Side-chain changes in a minibinder designed against a CdiI immunity protein

The target was a CdiI immunity protein domain-containing protein from Cytophagia, and the sequence used may represent a single domain of it. The binder was a helical miniprotein of 73 residues. All structures, and all judgments of whether a mutation strengthened, weakened or maintained binding, came from computation rather than measurement.

Target sequence: MNNSFDNLRVVFNIFSEEYDLTLDQNLGSLELSIKEGYIDELQLKKEIKQALEDPEFQWLDFAIENRLIVYNKANYNNESIKQYFLSLICEFLKVD

Starting design: MSKLRKKLEEIKEELKNEPPNEEIEKAKELVSKALSLPDNEEGEKKAREVIKLAVIIVQDSPPLREKIKDALQ

Backbone model:
């Protein structure tokens, strides 16, 4: 069965540029969402790995759909969104 | 902040008027959790983290979602 990236969508919403919150606060919301069961941490890590390994994954469309990017959409492409996302969660990805 | 609490109390009341569903029930729990936190700087920081999840959870009612989002600011 195909992965719908349900957990990754929630993460993109958490880091949405719509909010005037700090990176530390957004990481706090991520930790809380995992603790409360809104995000399945193991499945999230699988979704991230699948998206990173898939050369056809549409990072920009996904970011717009899930409100990571709302303003100045023309300034971004799939590669820039991918790198931006990695910069947001690099610390999380190192934690096991 | 009494300002954040006032907004959360208003949102709590509006949630009572919504037809119950999974999103609304989860939002009620999150708002209640935020209101249970201490009324001080640290509690307000934690409450904002909790309320952000409520914004994310309420997807099917844009006016309600926007009202919850407004409480963060």
């Amino acid at each position: 069965m195909n992965n719908s990236f349900d957990n990754l969508r929630v993460v993109f919403n958490i880091f949405s540029e719509e909010y005037d919150l700090t990176l530390d606060q957004n990481l706090g919301s991520l930790e809380l969402s995992i603790k409360e069961g809104y995000i399945d941490e193991l499945q999230l890590k699988k979704e991230i790995k699948q998206a990173l390994e898939d050369p056809e994954f549409q990072w920009l469309d996904f970011a717009i759909e899930n409100r990571l990017i709302v303003y100045n959409k023309a300034n971004y492409n799939n590669e820039s969104i991918k790198q931006y996302f990695l910069s947001l969660i690099c610390e999380f990805l190192k934690v096991d | 902040m009494s300002k954040l609490r006032k907004k959360l109390e208003e949102i709590k009341e509006e949630l009572k008027n919504e037809p119950p569903n999974e999103e609304i029930e989860k939002a009620k729990e999150l708002v209640s959790k935020a209101l249970s936190l201490p009324d001080n700087e640290e509690g307000e920081k934690k409450a904002r983290e909790v309320i952000k999840l409520a914004v994310i959870i309420v997807q099917d009612s844009p006016p309600l979602r926007e009202k919850i989002k407004d409480a963060l600011q």

The starting design lay with its third helix across a largely helical face of the target. Along that helix, binder K45 formed a salt bridge with target D24, and binder E49 rested against target G28 and made a backbone hydrogen bond with S29. Binder K52 reached among target I14, Y19 and L21, hydrogen bonding to N26 and to the backbone of I14. The binder's V50, L53, V55, I56 and I57 formed a nonpolar strip that met the target's N13, I14, Y19, L32, S33 and Y38.

Two other helices flanked this strip. From helix 2, binder K26 touched target Y38, and binder K33 paired with target E36. From helix 4, binder K69 paired with target E18 and joined binder L72 against target Y19, while binder R65 lay near target R67. Each variant was made from, and compared with, the working design, meaning the most favorably predicted sequence up to that point.

1. Against the target, the K33M form was predicted to perform better than the starting design. The lysine in binder helix 2 had formed a salt bridge with target E36, whereas the methionine settled against target L32. An exposed salt bridge often contributes little because water competes for both charges, so covering a leucine with a flexible, nonpolar side chain may have been the more profitable interaction. K33M entered the working design.

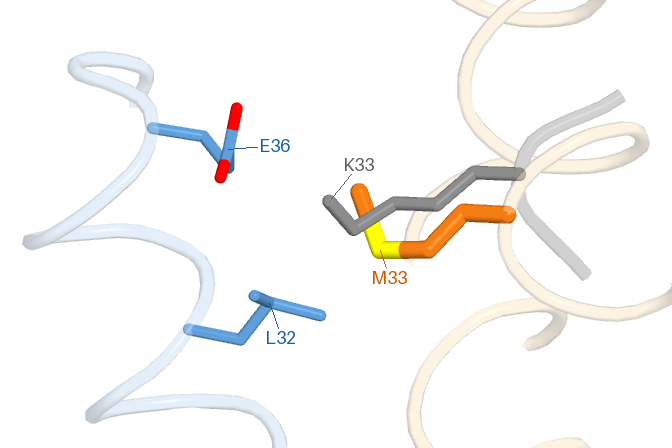
The K33M site with target L32 and E36, showing the old side chain in gray, the new one in orange and target residues in blue, as in all the close-ups. Here and below, any dashes link polar atoms that lie close in one sampled model; the description keeps to bonds found in a majority of the models.

2. R48V amounted to a downgrade in predicted binding. Both arginine and valine at this helix 3 position touched target L21, but the contact between binder M33 and target L32 disappeared in the variant. Valine is short and branches at its beta carbon, which makes it a poorer helix former than arginine, and it may have altered how the helix sat. The mutation was discarded.

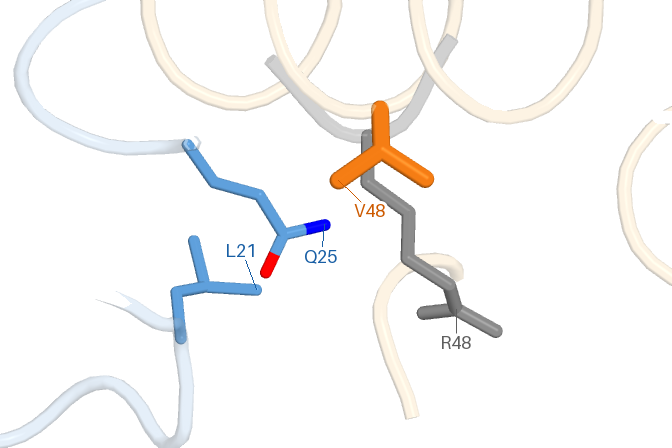
The R48V site with target L21 and Q25.

3. With E49Q, the binder was expected to bind far worse. The glutamate in helix 3 had lain against target Q25 and G28 and made a backbone hydrogen bond with S29. The variant could not be placed reliably on the target, so its contacts were unknown. Glutamine is nearly the same size as glutamate but neutral, which suggested that the charge mattered. E49 was retained.

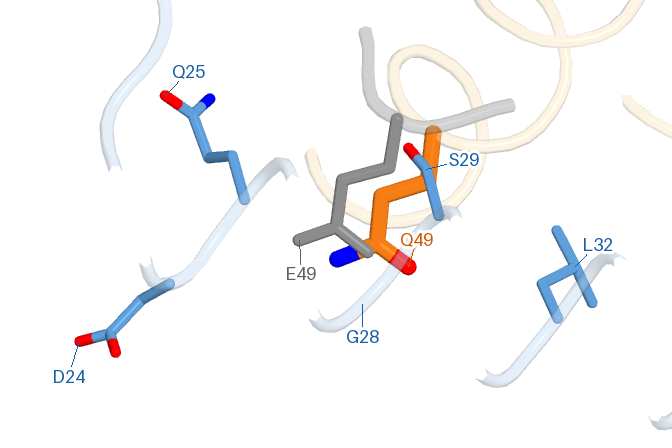
The E49Q site with target D24, Q25, G28, S29 and L32.

4. The computed verdict on L30V/I56N was strongly detrimental. Binder L30, in helix 2, had contacted target Y38, and binder I56, in helix 3, had covered target N13 and I14. No dependable arrangement of the complex emerged for the variant. Valine shortened one nonpolar side chain, and asparagine put a polar amide in place of another. Either could have disrupted the interface, and their effects could not be separated. Neither was kept.

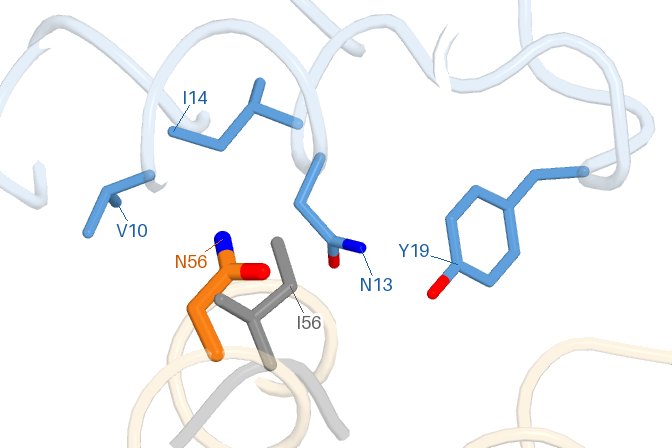
The I56N site of the double variant, with target V10, N13, I14 and Y19.

5. R65K, compared with the working design, was predicted to enhance affinity for the target. The arginine in binder helix 4 had stood close to target R67, bringing positive charges together. The lysine made no persistent contact with the target in this model. Since lysine is also positive, the likely benefit was that its smaller charged group could keep clear of R67 more easily. R65K was carried forward.

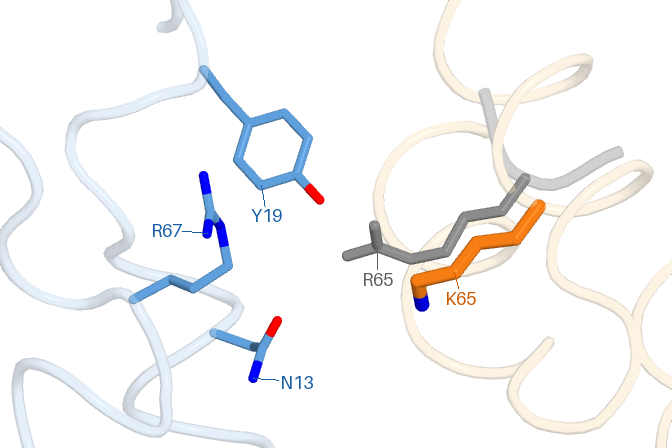
The R65K site with target N13, Y19 and R67.

6. The M33L form performed worse than the working design in the prediction. Methionine had rested firmly against target L32, but leucine only grazed it. The two are similar in size and both nonpolar, yet leucine is branched and has less reach. The position therefore appeared to need length and flexibility as well as hydrophobicity, and M33 stayed.

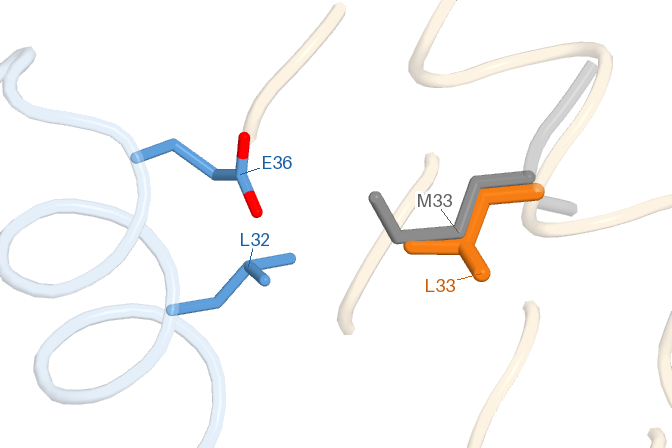
The M33L site with target L32 and E36.

7. L53W represented a severe downgrade in predicted binding. Binder L53 sat in the middle of the nonpolar strip on helix 3, against target L32, S33 and Y38. With tryptophan there, the binder's position on the target became uncertain. The large, rigid indole ring probably could not fit a space that suited leucine, and crowding at so central a point would hold the neighboring surfaces apart. The leucine was retained.

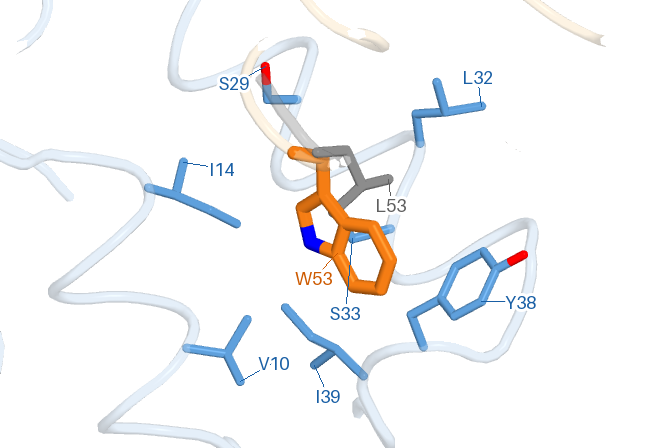
The L53W site with surrounding target residues, including L32, S33 and Y38.

8. As for E49Q, now made in the design carrying K65, the binder again ended up with far weaker predicted binding. The glutamate had touched target Q25 and kept its backbone hydrogen bond with S29, while the glutamine variant once more gave no trustworthy model of the complex. The change in helix 4 had not made this substitution tolerable, and it was rejected.

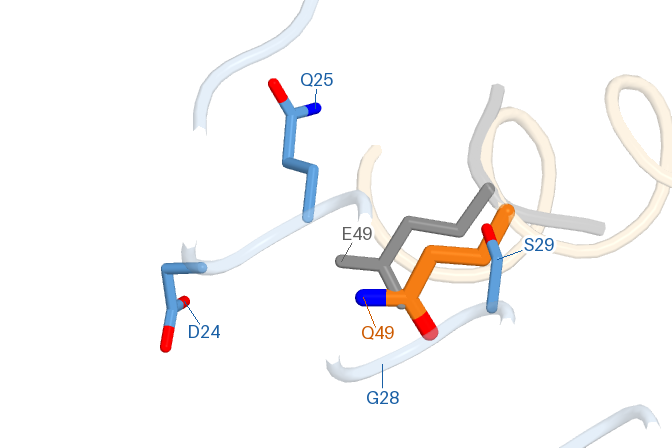
The E49Q site with target D24, Q25, G28 and S29.

9. The computed verdict on E29H was beneficial. The glutamate in binder helix 2 had only brushed target Y38, whereas the histidine formed a hydrogen bond with target E36. That acid had lost its salt bridge when binder K33 became methionine, and it now had a polar partner again. Removing a negative charge from its neighborhood may also have helped. E29H joined the working design.

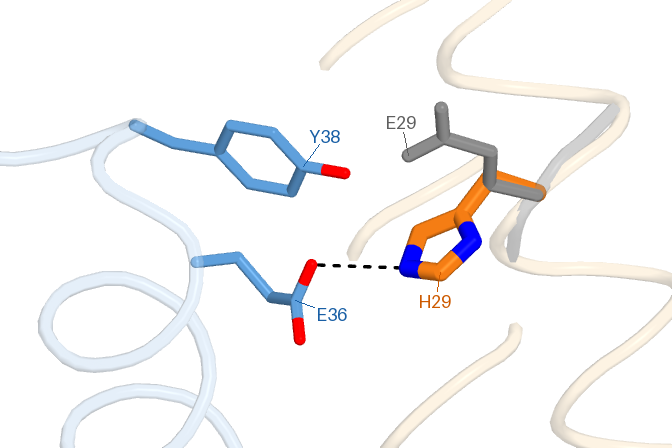
The E29H site with target E36 and Y38.

10. K52H was predicted to reduce affinity for the target sharply. Like the lysine, the histidine in helix 3 touched target I14, Y19 and L21 and hydrogen bonded to the I14 backbone. It also lay against N26 and S29, but the hydrogen bond to N26 was replaced by one to S29. Elsewhere, binder M33 lost target L32, and binder K45 lost a backbone hydrogen bond with target Q25. A short, mostly neutral ring was probably a poor substitute for a long chain with a charged tip, despite its added local contacts. K52 remained.

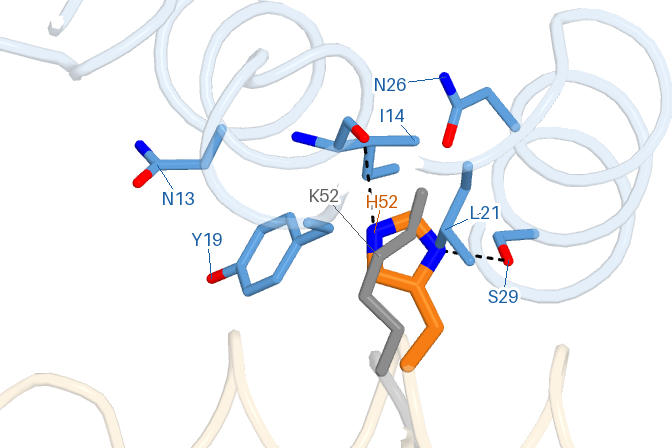
The K52H site with target I14, Y19, L21, N26 and S29.

11. The E49Q form, this time in the design carrying H29, was predicted to perform far worse than the working design. Here the complex could be modelled, and glutamine reproduced the contacts of glutamate, lying against target Q25 and G28 with a backbone hydrogen bond to S29. The contacts thus did not explain the loss. The missing charge remained a plausible cause, although E49 had shown no salt bridge with the target. The mutation was again set aside.

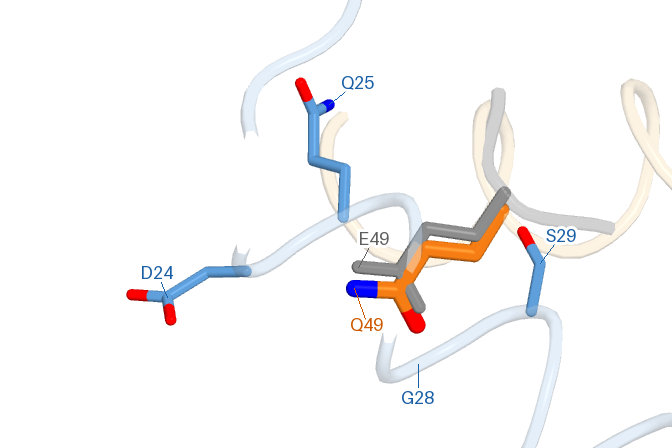
The E49Q site with target D24, Q25, G28 and S29.

12. M33F/V55A amounted to a large downgrade in predicted binding. Phenylalanine in helix 2 failed to maintain the methionine's contact with target L32, and alanine in helix 3 scarcely reached target Y19, against which the valine had rested. Binder K65 gained a salt bridge with target E18 but also approached the positive R67. The loss of the L32 contact echoed the result with M33L, although the decline could not be assigned to either mutation alone. The pair was discarded.

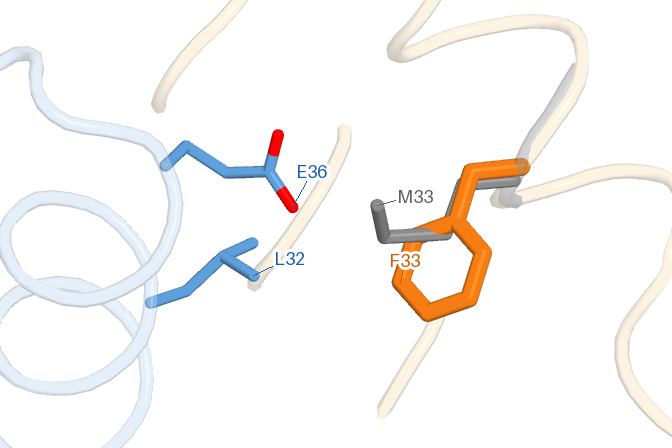
The M33F site of the double variant, with target L32 and E36.

13. With K45Y/V55A, the binder was expected to bind better. Tyrosine in helix 3 kept the backbone hydrogen bond that lysine had made with target Q25, lay against that residue, and added a hydrogen bond to target T22. Its broad ring and terminal hydroxyl seemed well suited to this polar patch. Alanine at position 55 stayed in contact with target Y19 this time. Further along, binder I56 reached target Y19, binder Q59 hydrogen bonded to target N13, and binder K65 paired with target E18. The smaller alanine may have let the surfaces close, but neither mutation was tested alone, so the gain belonged to the pair. Both were carried forward.

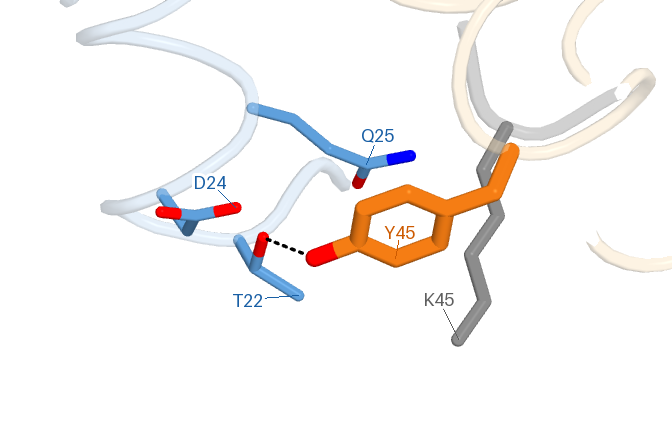
The K45Y site of the double variant, with target T22, D24 and Q25.

14. The computed verdict on I57H was detrimental. Histidine at this helix 3 position still touched target Y38, as isoleucine had, but binder I56 lost its contact with target Y19 and binder K69 no longer lay against target E18. A flat, polar ring in the nonpolar strip may have shifted the binder enough to loosen these more distant contacts. I57 was retained.

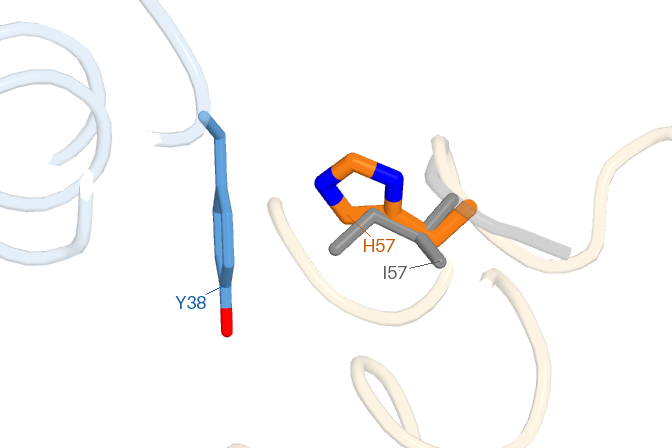
The I57H site with target Y38.

15. E49D was predicted to reduce affinity relative to the working design. Aspartate preserved the contacts with target Q25 and G28 and the backbone hydrogen bond with S29, and it also rested against S29, so no lost contact accounted for the decline. The penalty was milder than with glutamine, consistent with a preference for negative charge. Aspartate's shorter reach or lower helix propensity might explain why it still fell short of glutamate. E49 stayed.

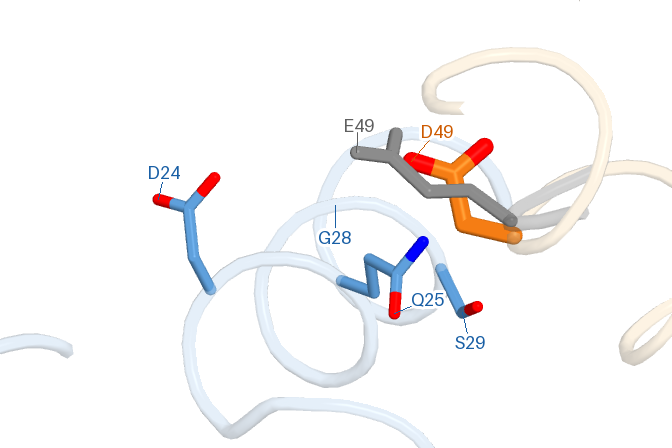
The E49D site with target D24, Q25, G28 and S29.

16. Against the target, the K52L form was predicted to perform far worse than the working design, and no reliable bound position was found for it. Leucine could in principle supply nonpolar contact with target I14, Y19 and L21, but its side chain could not form the lysine's hydrogen bonds to N26 and the I14 backbone. Together with K52H, this suggested that the site needed both the long hydrocarbon stem and the charged amino group. The lysine was kept.

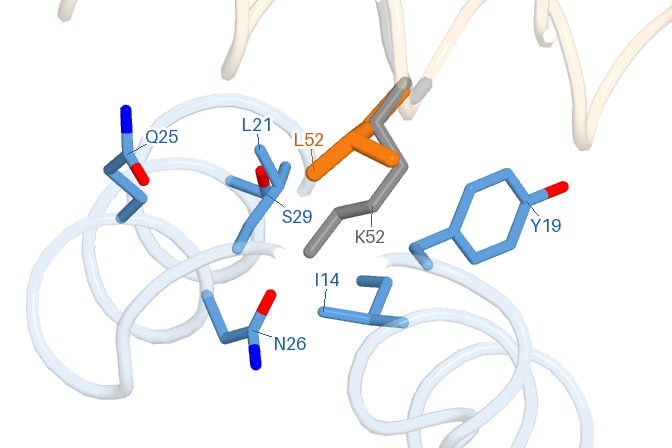
The K52L variant laid onto the earlier design's pose, with target residues including I14, Y19, L21 and N26.

17. E9I/K26D was a neutral change for predicted binding. Position 9, in binder helix 1, made no lasting contact with the target as either glutamate or isoleucine. At position 26, in helix 2, aspartate touched target Y38 just as lysine had. Tolerance of this charge reversal suggested that the contact depended little on charge, although opposing effects of the two mutations could not be excluded. The working design was left unchanged.

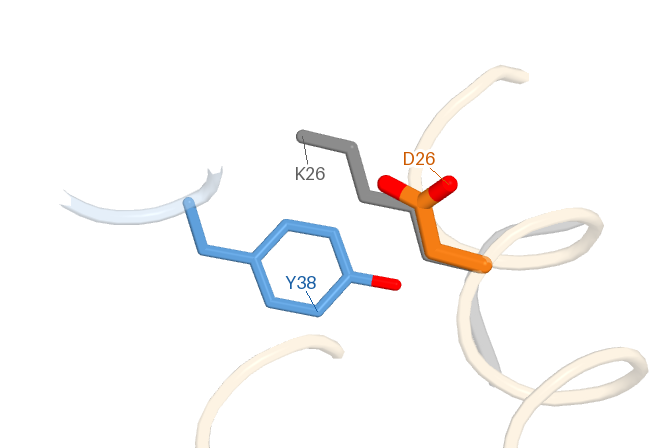
The K26D site of the double variant, with target Y38.

The best design overall was the one reached in variant 13, carrying E29H/K33M/K45Y/V55A/R65K. Its predicted binding was far better than that of the starting design, and its interface was modelled with confidence.

Final design: MSKLRKKLEEIKEELKNEPPNEEIEKAKHLVSMALSLPDNEEGEYKAREVIKLAAIIVQDSPPLKEKIKDALQ

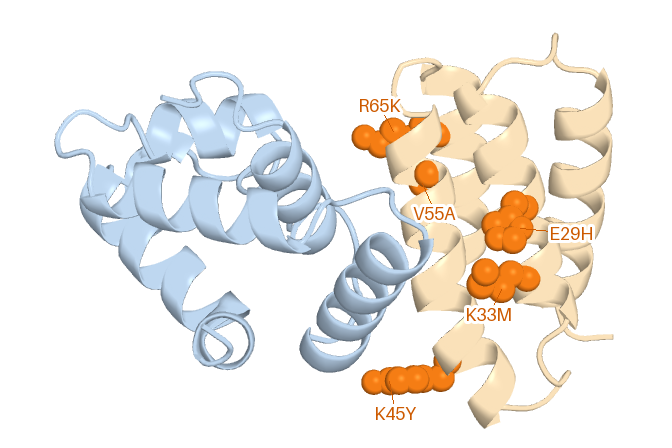
The final complex, with the target in pale blue, the binder in pale orange and the side chains that differ from the starting design as orange spheres.

For this target, the predictions favored an interface carried by binder helix 3. They preferred lysine at position 52, with its stem among target I14, Y19 and L21 and hydrogen bonds to N26 and the I14 backbone, and glutamate at 49, beside target Q25, G28 and S29. Around these, they favored aliphatic side chains of moderate size: L53 against target L32 and S33, I57 against Y38 and, on the less direct evidence of a double variant, I56 against N13, I14 and Y19 or L30 against Y38. Arginine was preferred to valine at 48. Tyrosine at 45, bonding to target T22, and alanine at 55, beside target Y19, were favored as a pair.

On the flanking helices, the predictions favored a long, flexible, nonpolar methionine at 33 for target L32 and a hydrogen-bonding histidine at 29 for target E36. They also preferred lysine to arginine at 65, where it could pair with target E18, although it remained near R67 in the final model. The changes they disfavored most were removing the charge at 49, replacing the lysine at 52 with a shorter ring or a nonpolar chain, and putting a bulky aromatic at 53. Smaller predicted penalties counted against shortening the acid at 49, using the branched leucine at 33 and placing a polar ring at 57.